# Reading nanobody substitutions against CutA

The target is the bacterial divalent-cation tolerance protein CutA: MTGINIVLTTCPSTEVAESIARKLVDEKLAACVNIISSVQSIYKWKGEVCAESECLLLIKTSVDRTEELKRMICEIHPYELPEVVVLNSTDGLKEYFEWVNNSVKREV

The starting design was this nanobody: QVQLQESGGGLEQAGDSLRLSCAASGLTGGIKGVGWFRQAPGKEREFVAYILLFIDYRYYTNSVKGRFTISRDNAKNTVYLQMNSLKPEDTAVYYCARIRLRRPGEKEESADYWGQGTQVTVSS

Predicted complex (target, then binder):
Amino acid sequence: MTGINIVLTTCPSTEVAESIARKLVDEKLAACVNIISSVQSIYKWKGEVCAESECLLLIKTSVDRTEELKRMICEIHPYELPEVVVLNSTDGLKEYFEWVNNSVKREV
Amino acid sequence: QVQLQESGGGLEQAGDSLRLSCAASGLTGGIKGVGWFRQAPGKEREFVAYILLFIDYRYYTNSVKGRFTISRDNAKNTVYLQMNSLKPEDTAVYYCARIRLRRPGEKEESADYWGQGTQVTVSS
Repeated sequence: MTGINIVLTTCPSTEVAESIARKLVDEKLAACVNIISSVQSIYKWKGEVCAESECLLLIKTSVDRTEELKRMICEIHPYELPEVVVLNSTDGLKEYFEWVNNSVKREV
Repeated sequence: QVQLQESGGGLEQAGDSLRLSCAASGLTGGIKGVGWFRQAPGKEREFVAYILLFIDYRYYTNSVKGRFTISRDNAKNTVYLQMNSLKPEDTAVYYCARIRLRRPGEKEESADYWGQGTQVTVSS
């Protein structure tokens, strides 16, 4: 409906997060990336509960660029199995969504 | 199978420069990062620098920052360590390895596919 998705991924540090974010914006696969620099990731691995500090990226893109964006994240992300989760937007400020859509258009 | 091979070591004087090469062969599609490490006689192997191959990110240990530069040749599957302003404390066997950034809780080794090493000796 809005034509805009938010894509979530986590990475090990602010410096890596900035490098990923810059790449995605430069490739016109994201209009904007928010970096949340101190999230606790709690999960079970091989029978142990782990708690680690990571960075969360909130990536704004269009629906039609999302598949290419997911492929790029998997290629450039330093983890072998990165978290990549897509959230469809249902409503928001129309002018902001128009800006996002225009920012990720191919070719021009 | 990925194989990494170091080359370019030698004997240098303090203040000189030297460039090491880490050539990758075999199936390289799973390599997202390459790092350099060094081991001085009687000491533990220590990290020097790494490069992430797809996001143009480089990281250096403090003792080499500003003197060493890690880079890659996109066409040759080769990573370089340019070592400028060499000091006697840079004397070590230098190794390259694949770097995998893992979540800390995964407890798997972050470096593997170690090369055989190349000796760098810096005299005063």

The site has a helical side, including target residues Ser19, Ile20 and Ile76, and a strand side, including Tyr43, Trp45, Glu52 and Glu54. A target loop running from His77 to Glu80 lies alongside them.

All structures and binding effects here were predicted, and none was measured. Each candidate was made from the best design at that point, called the parent sequence, and compared with it. Residues are numbered sequentially along each chain, without an antibody numbering scheme.

## Candidate 1: I55W

Binder Ile55, in CDR2, became a bulky tryptophan. Its original partners were unknown because the starting nanobody could not be placed reliably on CutA.

The substitution was predicted to be deleterious. Placement stayed uncertain, leaving no contacts to explain why.

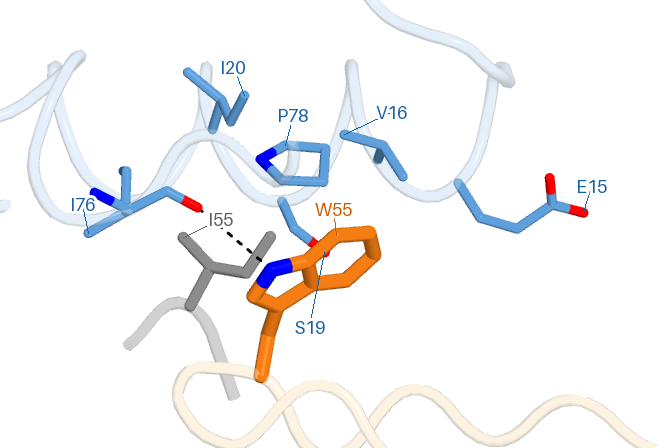
I55W near target Ser19, Ile20 and Ile76, with the old side chain gray, the new one orange and target residues blue. Dashes in these pictures mark polar contacts in a single prediction; only those that persist from model to model count as bonds in the text.

## Candidate 2: L52D and E108G

Binder Leu52 in CDR2 became an acidic aspartate, while Glu108 in CDR3 became glycine. Neither had dependable contacts beforehand.

The pair came out behind in the prediction. The complex was still ill-defined, and the two effects could not be separated.

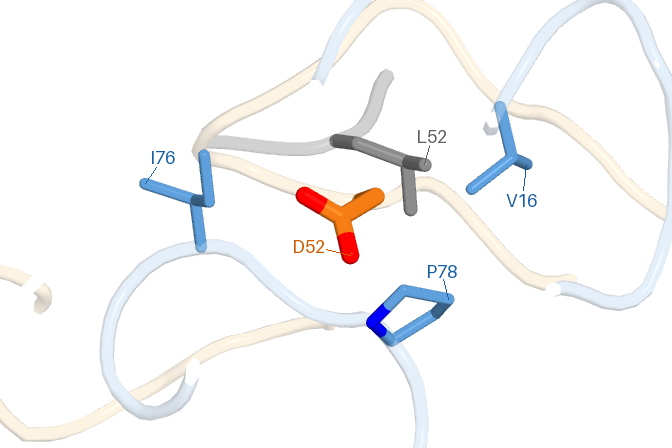
L52D near target Val16, Ile76 and Pro78.

## Candidate 3: E108H

Binder Glu108, still without known partners, was exchanged for histidine.

Predicted binding was much stronger, and this became the parent sequence. The nanobody now took up a defined position, yet His108 had no consistent contact with CutA. The benefit may have been indirect, through the shape of CDR3 or reduced negative charge facing a glutamate-rich site.

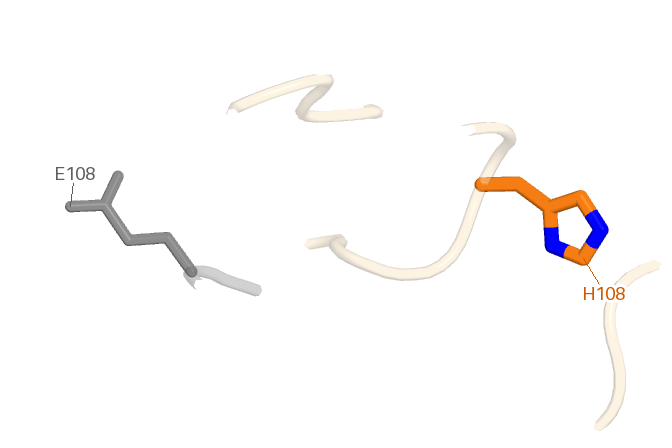
E108H, with the old binder overlaid on the new placement and no target residue near enough to draw.

## Candidate 4: I55V and L101I

Binder Ile55, which lay against target Ser19, Ile20 and Ile76, was shortened to valine. In CDR3, Leu101 became isoleucine; the leucine had rested on target Pro78 and Tyr79, with its backbone hydrogen-bonded to that of target Glu80.

This pair was predicted to be beneficial, and it joined E108H in the parent sequence. Val55 gave up target Ile76, while Ile101 preserved the leucine's contacts. Binder Lys32 gained packing with target His77, and binder Pro104 with target Glu52 and Glu54, although binder Gly105 lost a backbone hydrogen bond to target Tyr79. The loops may have seated better, but neither substitution can be credited alone.

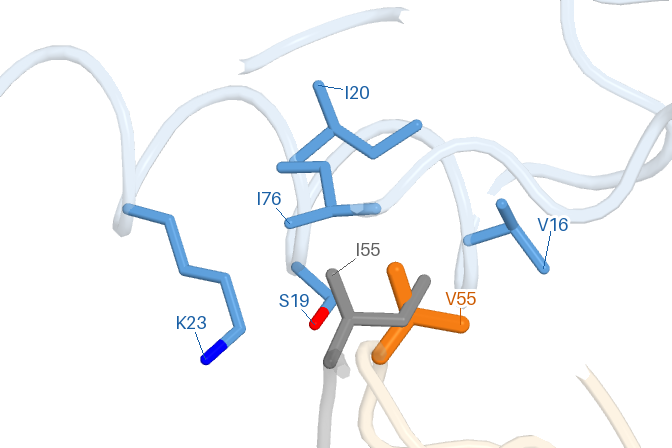
I55V beside target Ser19, Ile20 and Ile76.

## Candidate 5: S110E

Binder Ser110, a CDR3 residue with no lasting target contact, became glutamate.

The candidate was less likely to bind, by the model. Glu110 found no partner either, and binder Lys32 stopped packing against target His77. Extra negative charge may be unwelcome near this acidic site, though no direct contact showed that.

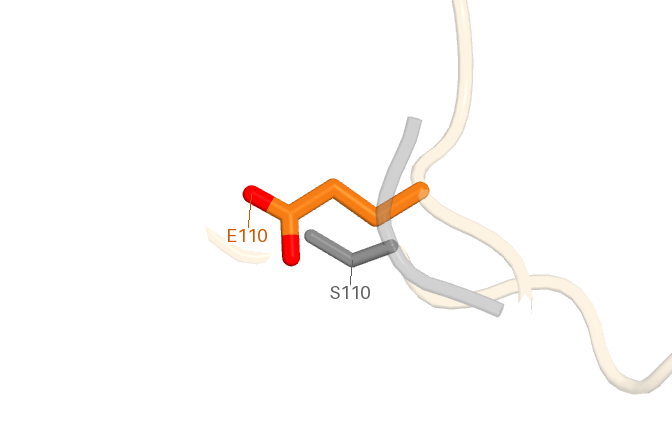
S110E, with no target residue within drawing range.

## Candidate 6: F54H and P104G

Binder Phe54, resting on target Ile76 from CDR2, became histidine, and Pro104 in CDR3 became glycine. The proline had nestled against target Tyr43, Glu52, Glu54 and Tyr79, with a backbone hydrogen bond to Tyr43.

Predicted binding was far weaker. His54 kept target Ile76 and added a backbone hydrogen bond to target Lys23. Gly104 had only a backbone hydrogen bond to target Tyr79, and binder Arg103 traded its hydrogen bond with target Tyr43 for salt bridges to target Glu54 and Glu83. This rearrangement suggested trouble in CDR3, without proving it.

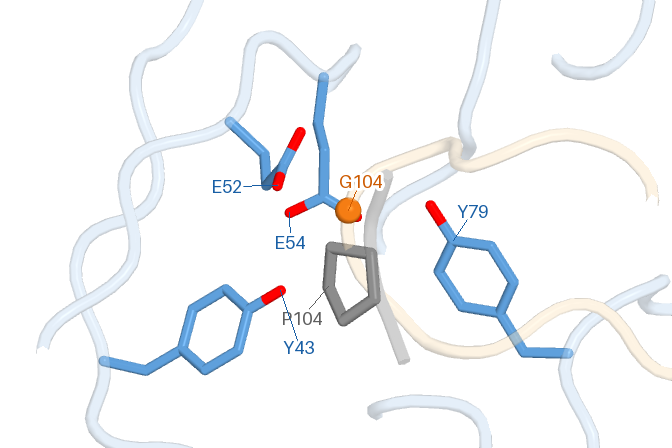
P104G among target Tyr43, Glu52, Glu54 and Tyr79.

## Candidate 7: R103P

Proline replaced binder Arg103, which had hydrogen-bonded to target Tyr43 and lain against both that ring and target Trp45.

The change was predicted to be strongly deleterious, and the nanobody could no longer be placed reliably. Arginine's long chain and flat, charged tip suit aromatic surfaces. Proline offers neither, and it may also have distorted the loop.

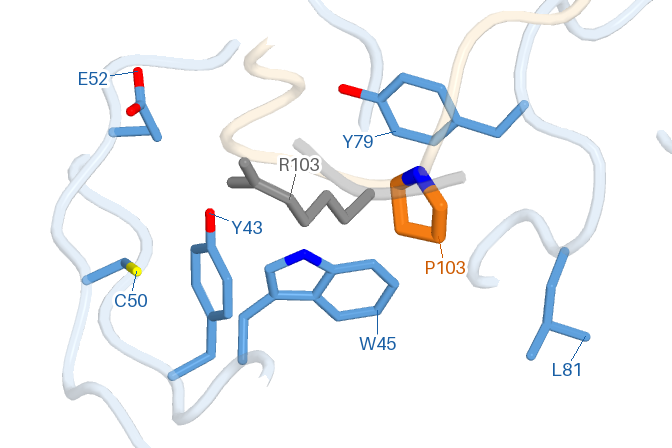
R103P near target Tyr43, Trp45 and Tyr79.

## Candidate 8: R58T and P104G

Binder Arg58, a CDR2 residue without a regular target partner, became threonine. Pro104, lodged by target Tyr43 and Tyr79, became glycine.

The candidate came out far behind in the prediction. Thr58 stayed unengaged, Gly104 merely grazed the target, and binder Arg103 shifted from target Trp45 toward Tyr79. The changed contacts pointed to the glycine, although the threonine's share was unknown.

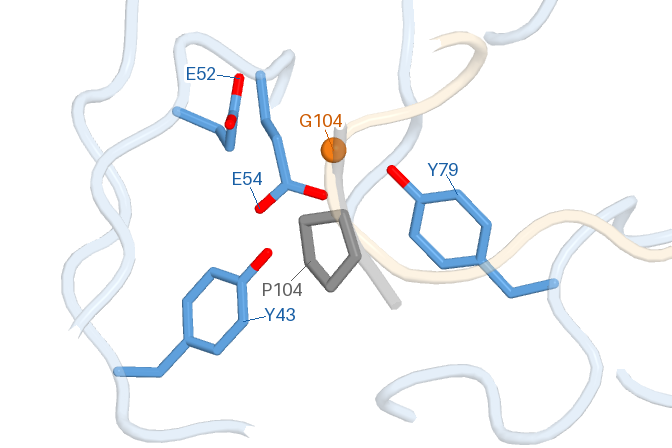
P104G facing target Tyr43, Glu52, Glu54 and Tyr79.

## Candidate 9: F54H

Binder Phe54, the neighbor of target Ile76, became histidine with no accompanying change.

This was predicted to be about neutral, and the parent sequence was kept. His54 still lay against target Ile76, suggesting that either flat ring could serve. Binder Lys32 lost its packing with target His77, so that contact seemed dispensable.

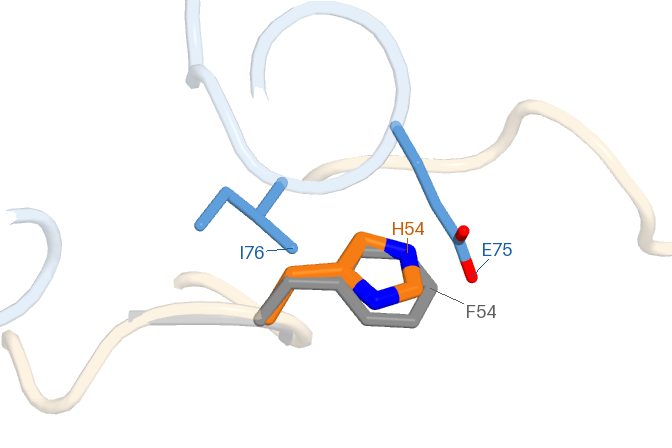
F54H beside target Glu75 and Ile76.

## Candidate 10: P104G

The sole substitution was glycine for binder Pro104, whose ring had met target Tyr43, Glu52, Glu54 and Tyr79.

By the model, this candidate was much less likely to bind. Gly104 made only glancing contact, and binder Arg103 lost its hydrogen bond to target Tyr43. New salt bridges, from binder Arg102 to target Glu80 and binder Arg103 to target Glu54, did not compensate.

This comparison isolated the proline's value. Its ring probably both filled space beside the tyrosines and stiffened the loop, whereas glycine has no side chain and frees the backbone.

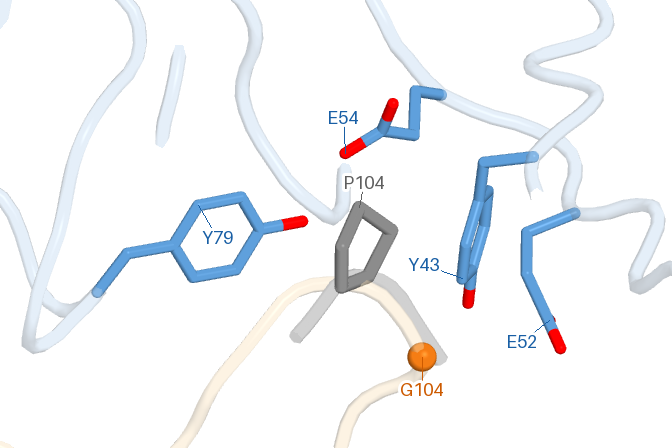
P104G alone, surrounded by target Tyr43, Glu52, Glu54 and Tyr79.

## Candidate 11: G105S

Binder Gly105, in CDR3, had only brushed target Glu52. It became serine.

Predicted binding weakened sharply. Ser105 formed a hydrogen bond to target Glu52, but binder Arg103 and Pro104 both lost theirs to target Tyr43. The turn may need a backbone shape that glycine adopts more easily than other residues.

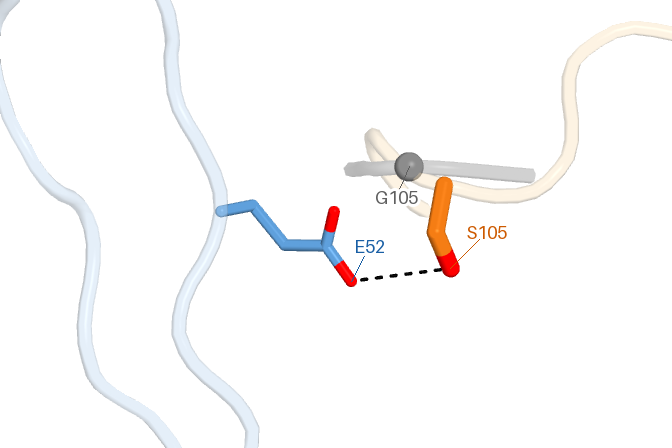
G105S next to target Glu52.

## Candidate 12: L52R and V55I

Binder Leu52, lying on target Pro78, became arginine. Val55, against target Ser19 and Ile20, returned to isoleucine.

The pair was predicted to be highly deleterious, and no dependable complex emerged. Ile55 had been compatible with a defined complex in candidate 3, which made the arginine the likelier cause. A long, charged side chain may fit poorly against a nonpolar proline ring.

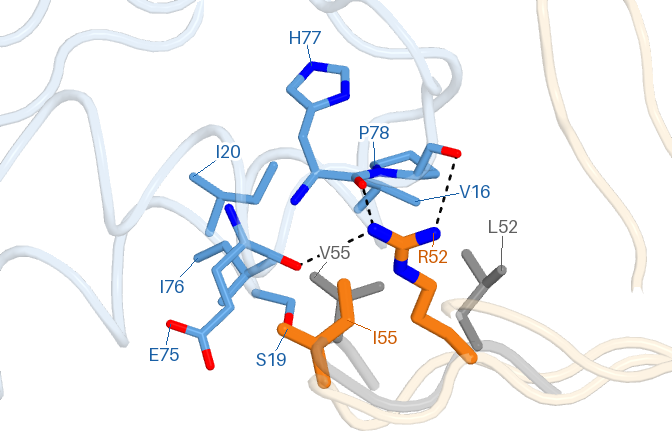
V55I and L52R near target Ser19, Ile20, Ile76 and Pro78.

## Candidate 13: P104G and G105S

Binder Pro104 and Gly105 became glycine and serine. The proline had sat against the target's Tyr43 and Tyr79, and the glycine had skimmed target Glu52.

This combination fell well behind in the prediction, as each substitution had alone. Gly104 made a backbone hydrogen bond to target Tyr79, and binder Arg102 and Arg103 gained salt bridges, but binder Ile101 lost its backbone pairing with target Glu80. Moving the glycine one place evidently did not recreate the original turn.

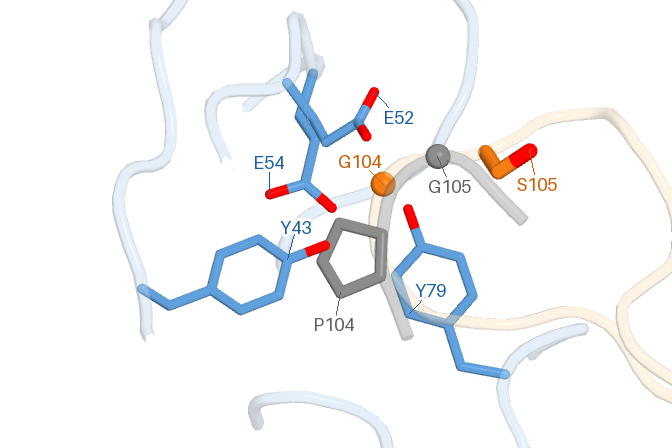
P104G and G105S near target Tyr43, Glu52, Glu54 and Tyr79.

## Candidate 14: F54H and R102S

Binder Phe54, on target Ile76, became histidine. Arg102 in CDR3, which sat close to the similarly charged target Lys46, became serine.

The prediction was for much weaker binding. His54 retained its contact, Ser102 only lightly touched target Trp45 and Glu80, and binder Val55 lost target Ile20. Because F54H alone had been about neutral, the serine probably carried the cost. Despite its apparent repulsion, the arginine may support the loop or complement the site's overall charge.

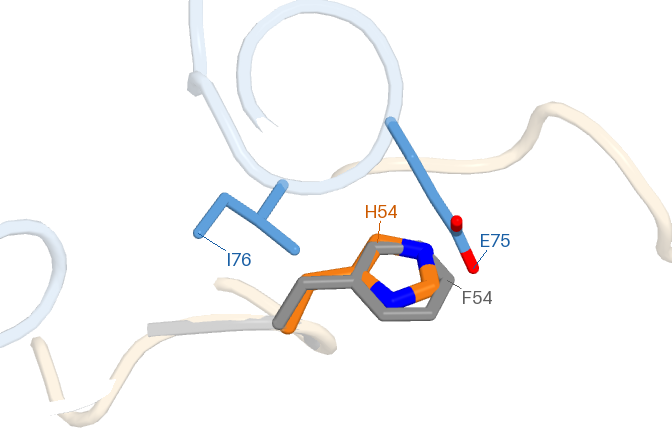
F54H alongside target Glu75 and Ile76.

## Candidate 15: P104G and E106P

Binder Pro104, packed by the target tyrosines, became glycine, while Glu106, a CDR3 residue without persistent target contact, became proline.

The model made this candidate far less likely to bind. Pro106 did not engage CutA, Gly104 scarcely reached it, and binder Arg103 again lost its hydrogen bond to target Tyr43. A proline farther along the loop apparently could not stand in for the one at the interface.

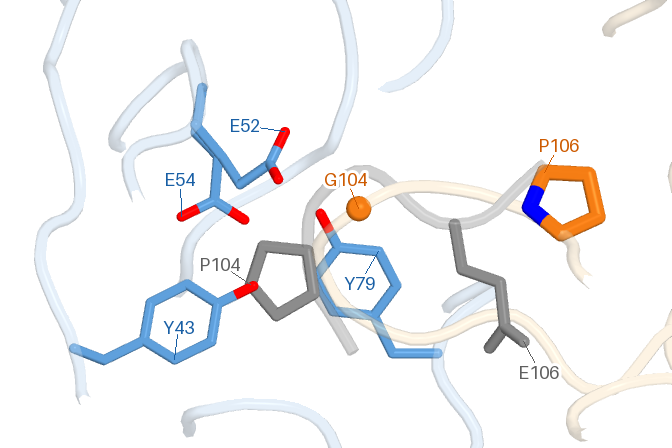
P104G and E106P, shown with target Tyr43, Glu52, Glu54 and Tyr79.

## Candidate 16: R103H and P104G

Binder Arg103, on target Tyr43 and Trp45, became histidine. The adjacent Pro104, also against target Tyr43, became glycine.

Together they were predicted to be strongly deleterious. His103 lay against target Tyr79 and hydrogen-bonded to target Glu54. Gly104 preserved the backbone hydrogen bond to target Tyr43 but not the proline's packing. Since P104G was costly by itself, the histidine's own effect remained unclear.

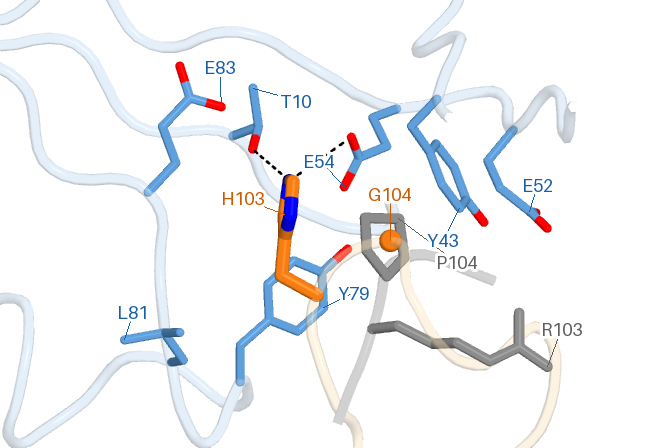
R103H and P104G among target Tyr43, Glu52, Glu54 and Tyr79.

## Candidate 17: L52E and R102Y

Binder Leu52, on target Pro78, became glutamate, and Arg102, near target Lys46, became tyrosine.

Predicted binding was considerably weaker. Binder Glu52 still met target Pro78, and Tyr102 settled against target Trp45 and Glu80. However, binder Lys32 lost packing with target His77 and Pro78, and binder Tyr57 with target Glu15. Putting an acid on a nonpolar patch, removing the arginine, or both could have been responsible.

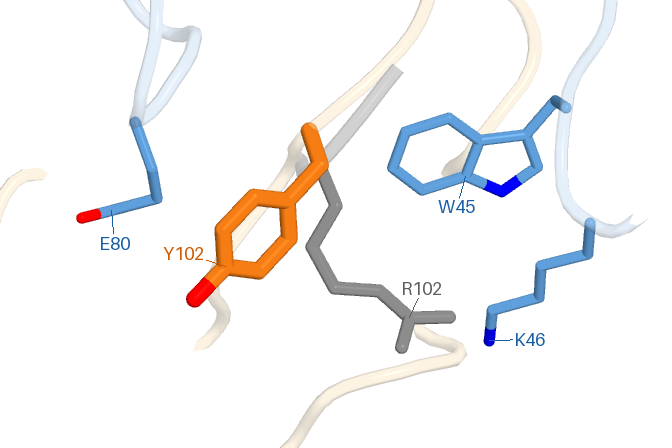
R102Y beside target Trp45, Lys46 and Glu80.

## The final design

Candidate 4, carrying I55V, L101I and E108H, was the best overall: QVQLQESGGGLEQAGDSLRLSCAASGLTGGIKGVGWFRQAPGKEREFVAYILLFVDYRYYTNSVKGRFTISRDNAKNTVYLQMNSLKPEDTAVYYCARIRIRRPGEKHESADYWGQGTQVTVSS

It came out far ahead of the starting design in the prediction, although confidence in its interface was only moderate.

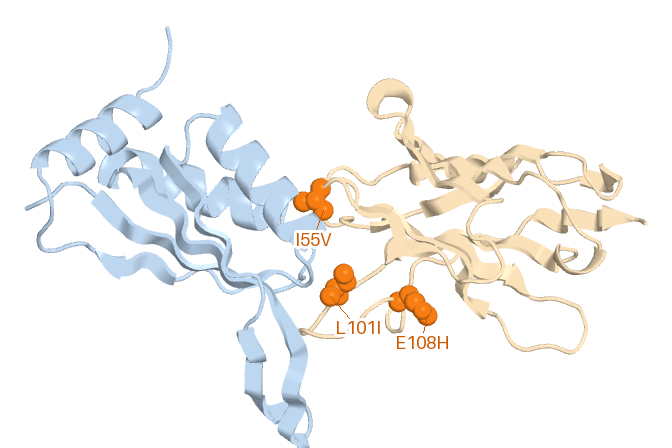
The whole final complex, with CutA pale blue, the nanobody pale orange and side chains that differ from the start as orange spheres.

## What CutA wants from a binder

The predictions favored a precisely shaped CDR3. Binder Arg103 lay on target Tyr43 and Trp45, Pro104 fitted against target Tyr43 and Tyr79, and Gly105 seemed to permit the turn. Nonpolar Ile101 covered target Pro78 and Tyr79 and paired its backbone with target Glu80, which also formed a salt bridge with binder Arg100. In CDR1, Lys32 hydrogen-bonded to the target backbone at Cys74, His77 and Tyr79.

In CDR2, the favored design placed leucine at 52 against target Pro78, phenylalanine at 54 against target Ile76, and compact valine at 55 against target Ser19 and Ile20. Histidine served about as well at 54. Binder Asp56 and Tyr57 extended the contact along the target helix.

The predictions argued against proline at binder position 103, glycine at 104, serine at 105 and glutamate at 108 or 110. More tentatively, since these were tested only in pairs, they disfavored a charge at 52 and the loss of Arg102. Extra salt bridges and hydrogen bonds did not improve predicted binding when they came at the expense of CDR3's fit around target Tyr43.